Changes to a minibinder against RaiA

The target is the bacterial ribosome-associated translation inhibitor RaiA.

Target sequence: MQFRYHDLGVDPEKVRHVVEREIRVLERRLSGLPADLPQLDITIEHHQRSDSYTARLLLRVPDRDLVARGAGQNPAQALRDAFSDLYDAIERHLSKLHREDAIRRARQHPGTVKPPVPPEEGS

Starting binder sequence: GKKIYLVTIEFLGETYTAIATYDEDKFDVIEVEVEDLDEDEVDDLTRLASYALADGPIPGFTSRRIQ

Predicted structure:
Amino acid sequence: MQFRYHDLGVDPEKVRHVVEREIRVLERRLSGLPADLPQLDITIEHHQRSDSYTARLLLRVPDRDLVARGAGQNPAQALRDAFSDLYDAIERHLSKLHREDAIRRARQHPGTVKPPVPPEEGS
Amino acid sequence: GKKIYLVTIEFLGETYTAIATYDEDKFDVIEVEVEDLDEDEVDDLTRLASYALADGPIPGFTSRRIQ
């Protein structure tokens, strides 16, 4: 997966561990998609007056873009919240694709499940 | 600093007990010791522990600081 930071309002070292873990989780959840090289854009803003953080994620896959947002009192919290939102969106997208694929298979290959064959004794 | 917790987390219909190392400067759990879980499950458990220890307790989570 390719990923980029945009307009980070934080020291990247403070969030690297969180981002790397979340990207490993993300890659596993995307393994079922026909995506050659998904692209993830990460933006973190520090809101000085409220002393809070927001995170935005833009995930580009071939069939659509997914956007997620999170907020928190520190940048790791905002990122965890944003990635949690992203995983929910991915789960809904994958579930939709699995239903559509199952319907497509049923229409294209009625009866592709072999009937049970009796156990054979010997060769 | 780093703080070490004994945590109990309910997830995937089961209860897991683990030792989590929380880094206060990163606001995140940086290490988890747990038995009989694969790398993917450890990553998911670490996410839950980080959320619960840093952001606030969640249902089915308990913690006890041990260092």
């Amino acid at each position: 997966m390719q990923f980029r930071y945009h307009d980070l309002g934080v020291d990247p070292e403070k969030v690297r561990h969180v981002v790397e873990r979340e990207i490993r989780v993300l890659e596993r959840r995307l393994s079922g998609l026909p995506a050659d090289l998904p692209q993830l854009d990460i933006t973190i803003e520090h809101h000085q007056r409220s002393d809070s953080y927001t995170a935005r994620l833009l995930l580009r896959v071939p069939d659509r873009d997914l956007v997620a947002r999170g907020a928190g009192q520190n940048p790791a919290q905002a990122l965890r919240d944003a990635f949690s939102d992203l995983y929910d969106a991915i789960e809904r997208h994958l579930s939709k694709l699995h239903r559509e694929d199952a319907i497509r298979r049923a229409r294209q290959h009625p009866g592709t499940v072999k009937p049970p064959v009796p156990p054979e004794e010997g060769s | 600093g780093k703080k070490i917790y004994l945590v109990t987390i309910e997830f995937l219909g089961e209860t897991y007990t683990a030792i989590a190392t929380y880094d206060e400067d990163k606001f995140d759990v940086i290490e988890v010791e747990v038995e009989d879980l694969d790398e993917d499950e450890v990553d998911d458990l670490t996410r839950l522990a980080s959320y619960a220890l840093a952001d606030g307790p969640i249902p089915g989570f308990t913690s006890r600081r041990i260092q």

Every structure and binding outcome here comes from computation, and none has been measured.

1. Is it correct to say that the mutant with serine in place of the binder's Asp55 outperforms the starting design in binding RaiA? Prediction: Incorrect; it is expected to underperform. Asp55, in the binder's first helix, rests against the target's Gln77 and forms a salt bridge with its Arg80. The mutant cannot be placed reliably on RaiA, but losing that charge pair is a plausible cause. The starting design remains the incumbent, the best so far and the basis for the next mutant.

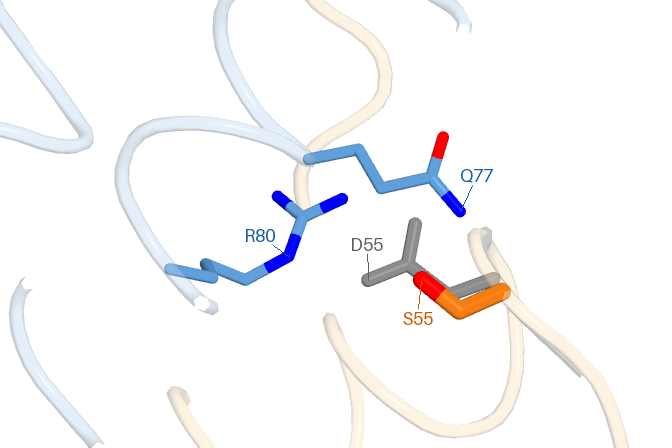
Serine (orange) in place of Asp55 (gray), with the mutant laid onto the earlier design's pose and target residues Gln77 and Arg80 in blue. Only one of the repeated predictions is pictured each time, with dashes for its possible hydrogen bonds; the description keeps to bonds found in a majority of the models.

2. Where does the mutant with isoleucine in place of the binder's Lys26 stand relative to the incumbent? Prediction: Far ahead in computed binding. The lysine, in a loop, only grazes the target's Glu13, Lys14 and Ala76, whereas isoleucine settles against its Lys14 and His17. A branched hydrocarbon probably suits the carbon chain of one and the ring of the other, and it also removes a positive charge from beside the target's lysine. Ile26 is carried forward.

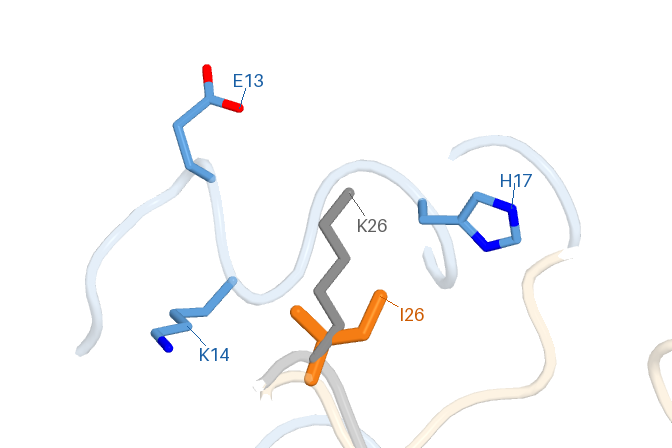
Isoleucine in place of Lys26, with target residues Glu13, Lys14 and His17.

3. What does tyrosine in place of the binder's Ser50 do to complex formation? Prediction: Complex formation is predicted to be strongly disfavoured. Ser50 lies in the first helix, directly against the target's Arg80. With tyrosine, no dependable arrangement of the complex emerges, which suggests that a space suited to serine cannot take a large ring. Ser50 stays.

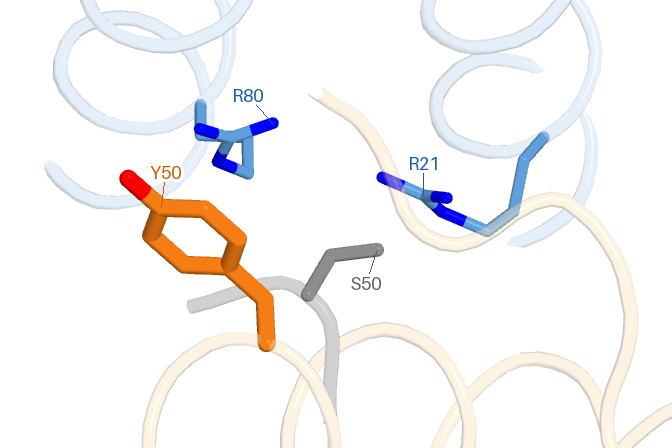
Tyrosine in place of Ser50, with target residues Arg21 and Arg80.

4. Could arginine in place of the binder's Tyr51 give a tighter hold on the target? Prediction: Yes, a tighter hold is expected. Both side chains at this first-helix position merely brush the target's Arg80, so their own contacts do not explain the result. One turn away, however, the binder's Arg47 gains contact with the target's Arg21 and Val25, and the benefit may be indirect. Arg51 joins the incumbent.

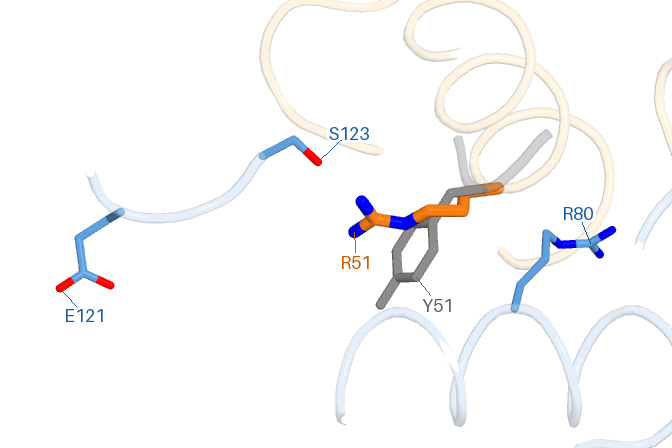
Arginine in place of Tyr51, with target residues Arg80, Glu121 and Ser123.

5. Is it correct to say that the mutant with lysine in place of the binder's Glu14 outperforms the incumbent? Prediction: Incorrect; modelled binding is on par. Neither residue keeps up a contact with RaiA from this site in the second strand, which probably explains why reversing the charge matters little. The binder's Arg47 loses touch with the target's Val25 at no evident cost. Glu14 is retained.

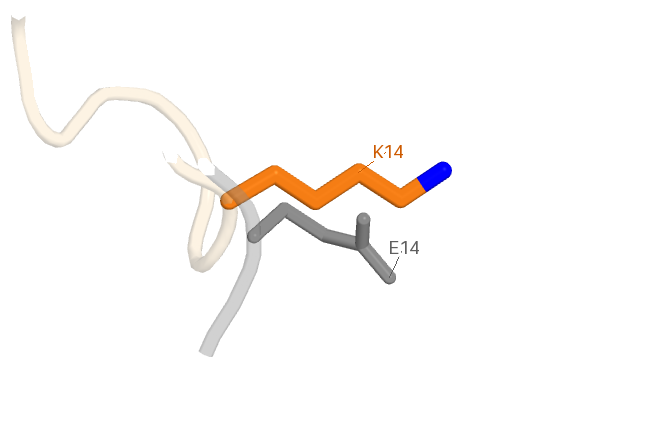
Lysine in place of Glu14, with no target residue near enough to draw.

6. Where does the mutant with leucine in place of the binder's Arg47 stand against the incumbent? Prediction: Level with it in predicted binding. From the first helix, arginine lies against the target's Arg21, Glu22, Val25 and Tyr87, making a salt bridge to that glutamate and a hydrogen bond to the target's Ser84. Leucine keeps only the packing with Glu22 and Val25. Nonpolar contact may make up for the lost polar bonds, or those bonds may add little overall. Arg47 stays in the incumbent.

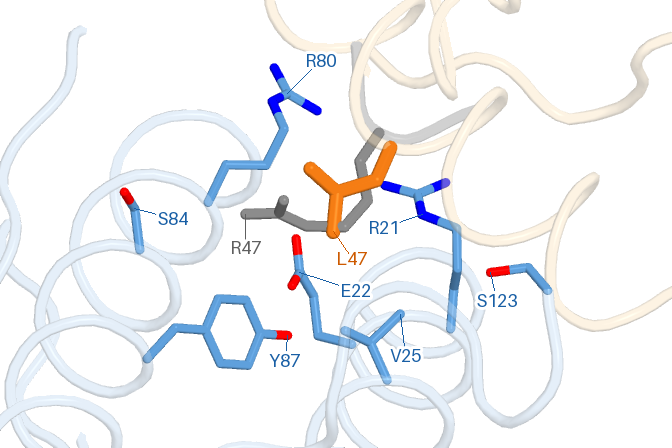
Leucine in place of Arg47, with target residues including Arg21, Glu22, Val25, Ser84 and Tyr87.

7. How does proline in place of the binder's Glu39 affect complex formation? Prediction: It is predicted to leave complex formation unaffected. Position 39 sits early in the first helix, and neither side chain has a lasting contact with RaiA. Proline often disrupts the middle of a helix but is better tolerated near the beginning, which may apply here. The incumbent is unchanged.

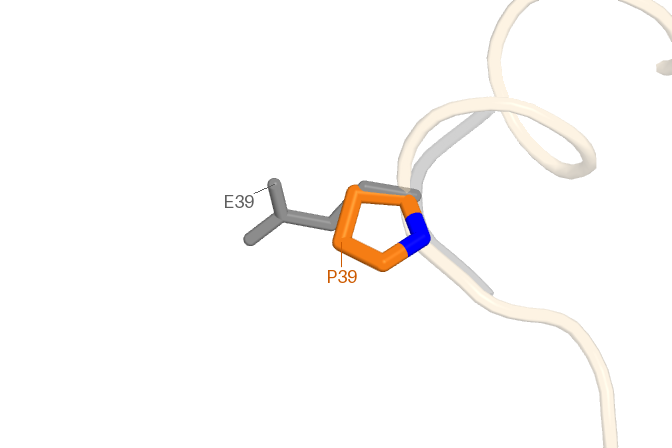
Proline in place of Glu39, with no target residue within drawing range.

8. Could glutamate in place of the binder's Arg51 tighten its hold on RaiA? Prediction: No, the modelled hold stays similar. Like arginine, glutamate only skims the target's Arg80. Nearby contacts shift: the binder's Asp43 meets the target's Val25, the binder's Arg47 trades the target's Arg21 and Val25 for Arg80, and the binder's Asp44 loses its salt bridge to the target's Arg28. Since opposite charges fare alike, positive charge is unlikely to explain arginine's advantage over tyrosine. Arg51 is kept.

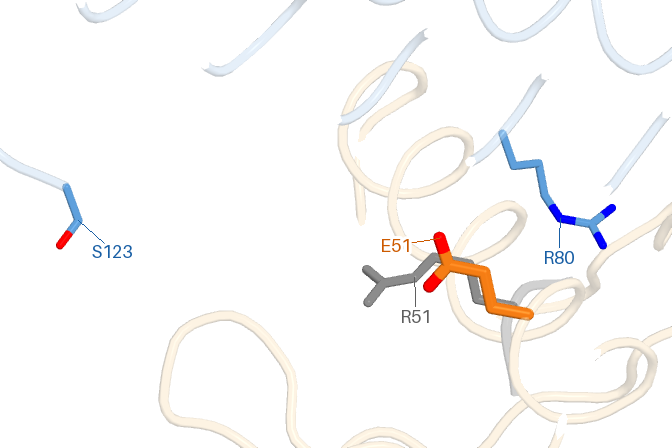
Glutamate in place of Arg51, with target residues Arg80 and Ser123.

9. Is it correct to say that the mutant with glycine in place of the binder's Asp55 outperforms the incumbent? Prediction: Incorrect; it underperforms in computed binding. Lacking a side chain, glycine gives up both the contact with the target's Gln77 and the salt bridge to its Arg80. It may also loosen the helix, but because serine falls behind too, the missing carboxylate is the simpler inference. Asp55 remains.

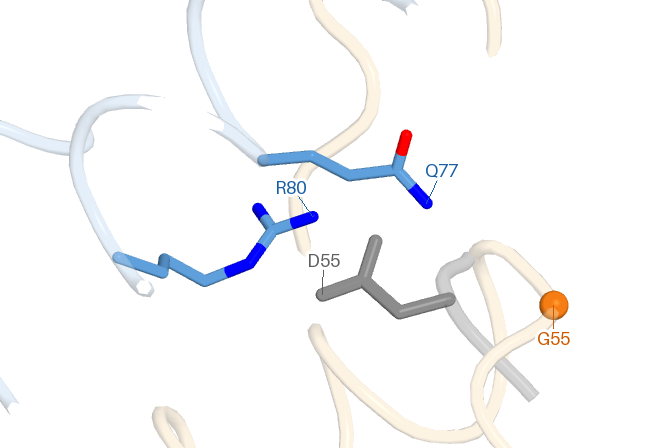
Glycine in place of Asp55, with target residues Gln77 and Arg80.

10. How does the mutant with tyrosine in place of the binder's Phe27 compare with the incumbent? Prediction: The two are level in expected binding. Either ring, projecting from the third strand, leans on the target's Asn74, while the backbone makes a hydrogen bond to its Arg80. The added hydroxyl finds no new partner, and the binder's Arg47 slips away from the target's Val25 without apparent penalty. Phe27 is retained.

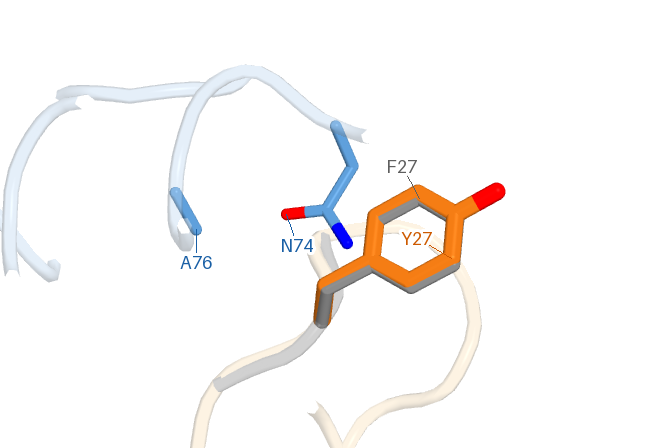
Tyrosine in place of Phe27, with target residues Asn74 and Ala76.

11. What happens to complex formation with lysine in place of the binder's Asp28 and serine in place of its Thr46? Prediction: It is predicted to be heavily disfavoured. Asp28, in the third strand, forms salt bridges with the target's Arg21 and Arg80, hydrogen bonds to its His17 and touches its Val18. Thr46, in the first helix, rests on the same Arg21. The mutant has no trustworthy placement on RaiA. A lysine between two arginines would likely be repelled, though the cost cannot be separated from that of losing threonine's methyl group. Neither change is kept.

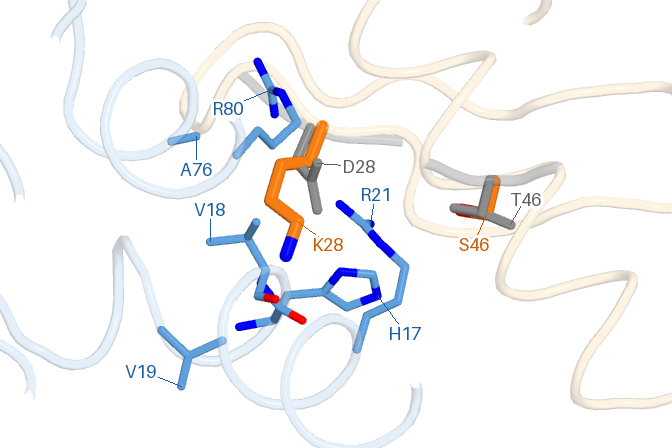
Lysine in place of Asp28 and serine in place of Thr46, laid onto the earlier design's pose, with target residues including His17, Val18, Arg21 and Arg80.

12. Could proline in place of the binder's Glu39, together with glycine in place of its Ala52, give a tighter hold? Prediction: Yes, the computed hold is tighter. Neither first-helix position engages RaiA consistently, before or after. The binder's Asp44 gains a salt bridge to the target's Arg29, while Asp40 of the binder loses its packing and salt bridge with the target's Arg28, and Arg47 of the binder stops packing against the target's Glu22. Proline alone is neutral in mutant 7, which points to glycine or the combination, although the contacts offer no clear reason. Both changes are carried forward.

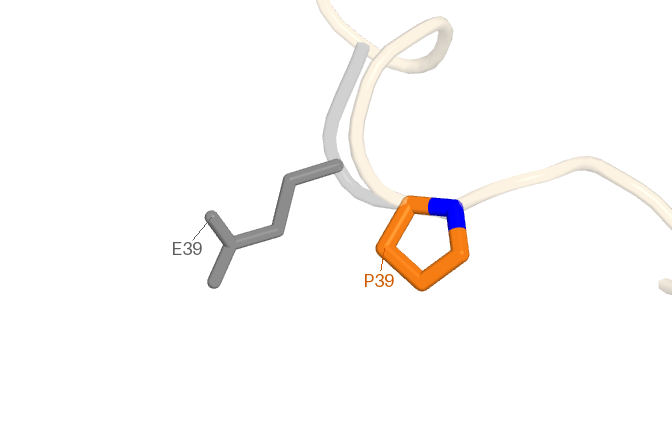
Proline in place of Glu39, with no target residue close enough to show.

13. Is it correct to say that the mutant with phenylalanine in place of the binder's Arg51 outperforms the incumbent? Prediction: Incorrect; it is predicted to bind less well. Arginine has only glancing contact with the target's Arg80 and Ser84, whereas phenylalanine lies against Arg80. The binder's Asp40 and Arg47 also regain packing with the target's Arg28 and Glu22, respectively, so added contact is no guarantee of improvement. Taken with tyrosine and glutamate, this suggests that the site prefers a flexible, charged side chain to an aromatic ring. Arg51 stays.

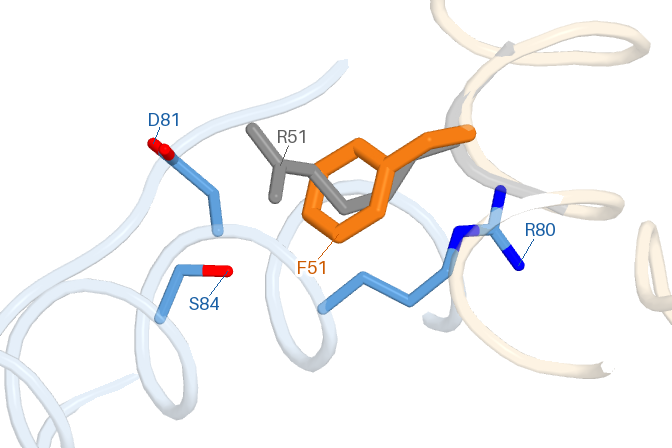
Phenylalanine in place of Arg51, with target residues Arg80, Asp81 and Ser84.

14. Where does the mutant with threonine in place of the binder's Phe27 stand relative to the incumbent? Prediction: Level with it in modelled binding. Threonine preserves the contact with the target's Asn74, adds a hydrogen bond to it, and keeps the backbone bond to the target's Arg80. The binder's Asp25 also gains a backbone hydrogen bond with the target's Lys14. The ring thus seems dispensable, perhaps because the backbone does much of the work here. The change is not adopted.

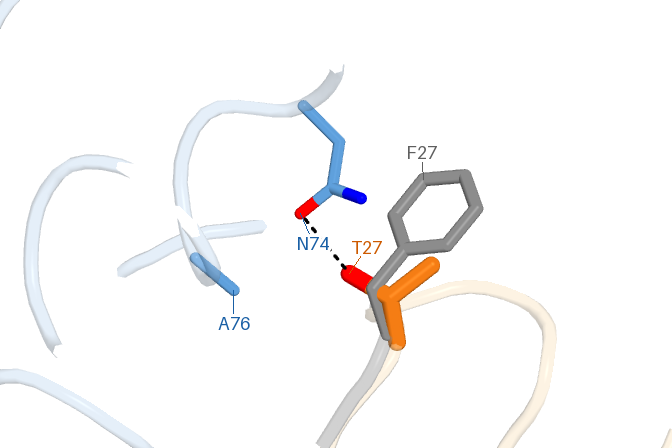
Threonine in place of Phe27, with target residues Asn74 and Ala76.

15. How do glutamate in place of the binder's Asp25 and glutamine in place of its Asp28 affect complex formation? Prediction: Complex formation is expected to be strongly disfavoured. Asp25, in a loop, hardly reaches the target's Lys14, while Asp28 engages the target's His17, Val18, Arg21 and Arg80. How the mutant would sit on RaiA is uncertain. Glutamine can make hydrogen bonds but not salt bridges, so position 28 is the likelier cause, although neither change is tested alone. Both aspartates remain.

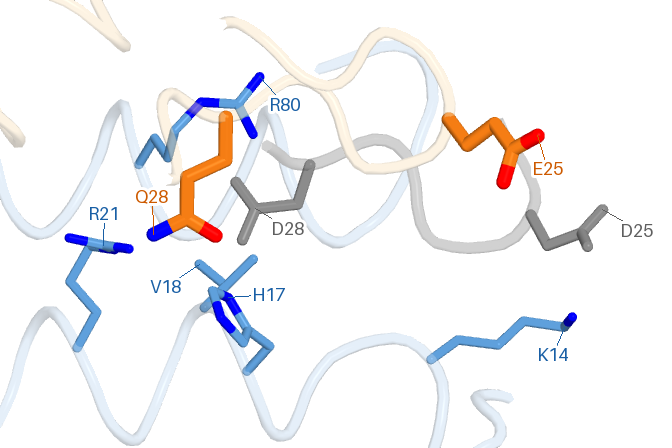
Glutamine in place of Asp28 and glutamate in place of Asp25, with target residues Lys14, His17, Val18, Arg21 and Arg80.

16. Could tyrosine in place of Phe27 give a tighter hold now that the binder carries Pro39 and Gly52? Prediction: No, the hold is expected to stay similar. As in mutant 10, the contact with the target's Asn74 and the backbone hydrogen bond to its Arg80 both persist. The hydroxyl again appears to add nothing, and Phe27 stays.

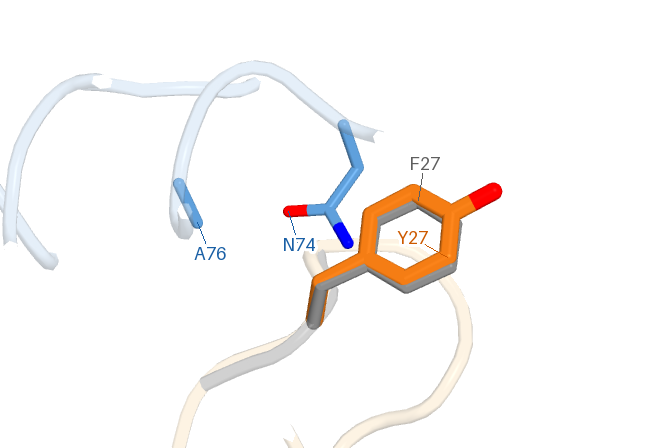
Tyrosine in place of Phe27, shown with the target's Asn74 and Ala76.

17. Is it correct to say that the mutant with histidine in place of the binder's Arg47 outperforms the incumbent? Prediction: Correct; it is predicted to bind better. Arginine forms a salt bridge with the target's Glu22, hydrogen bonds to its Ser84 and the backbone of its Arg80, and touches its Tyr87. Histidine instead hydrogen bonds to Glu22 and nestles against Glu22, Arg80 and Ser84. The binder's Arg51 meanwhile gains a salt bridge to the target's Asp81 and a hydrogen bond to its Ser84. The compact polar ring may fit between the target's helices while leaving Ser84 available to Arg51. His47 is carried forward.

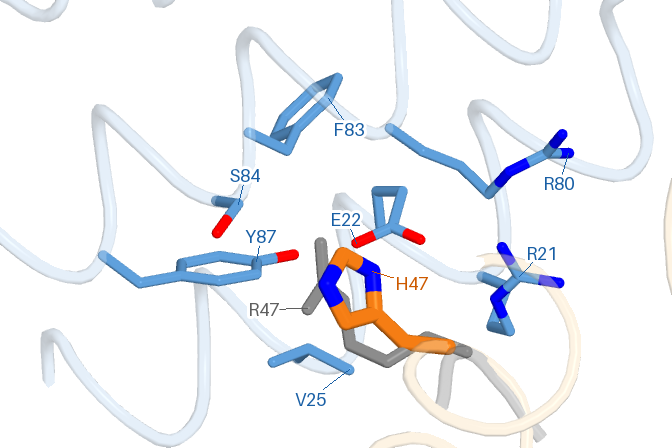
Histidine in place of Arg47, with target residues including Glu22, Arg80, Ser84 and Tyr87.

The best design overall is mutant 17, which carries Ile26, Pro39, His47, Arg51 and Gly52. It is predicted to bind far better than the starting design, and its interface is modelled with confidence.

Final binder sequence: GKKIYLVTIEFLGETYTAIATYDEDIFDVIEVEVEDLDPDEVDDLTHLASRGLADGPIPGFTSRRIQ

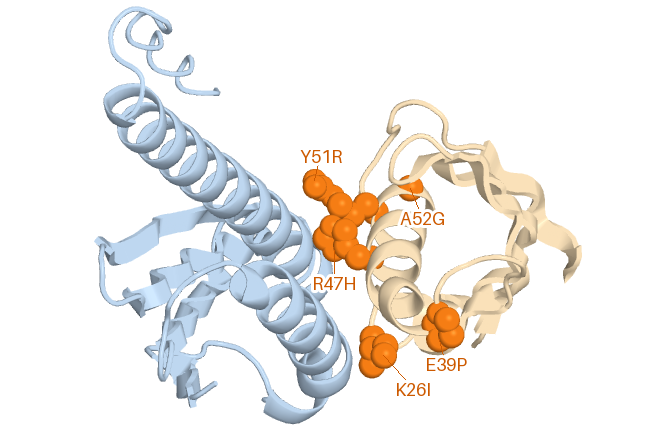
The whole final complex, with the target pale blue, the binder pale orange and the side chains that differ from the start as orange spheres.

The predictions favour a binder that meets RaiA's arginine-rich helices with acidic side chains. The binder's Asp28 pairs with the target's Arg21 and Arg80, and its Asp55 with Arg80 as well. Its Asp43 and Asp44, neither varied here, pair with the target's Arg24 and with Arg28 and Arg29, respectively.

Around these charges, the favoured binder has a nonpolar isoleucine at 26 against the target's His17, histidine at 47 by the target's Glu22, and a small residue at 50 against the target's Arg80. Binder position 51 does best with a flexible, charged side chain, and alongside His47 an arginine there reaches the target's Asp81. Binder position 27 accepts phenylalanine, tyrosine or threonine, each keeping the backbone hydrogen bond, while Pro39 and Gly52 are favoured together without lasting contacts of their own.

The predictions argue against removing the binder's acid at 55, crowding 50 with a large ring, placing an aromatic residue at 51 or returning to lysine at 26. They also discourage replacing Asp28, though that evidence comes only from paired changes.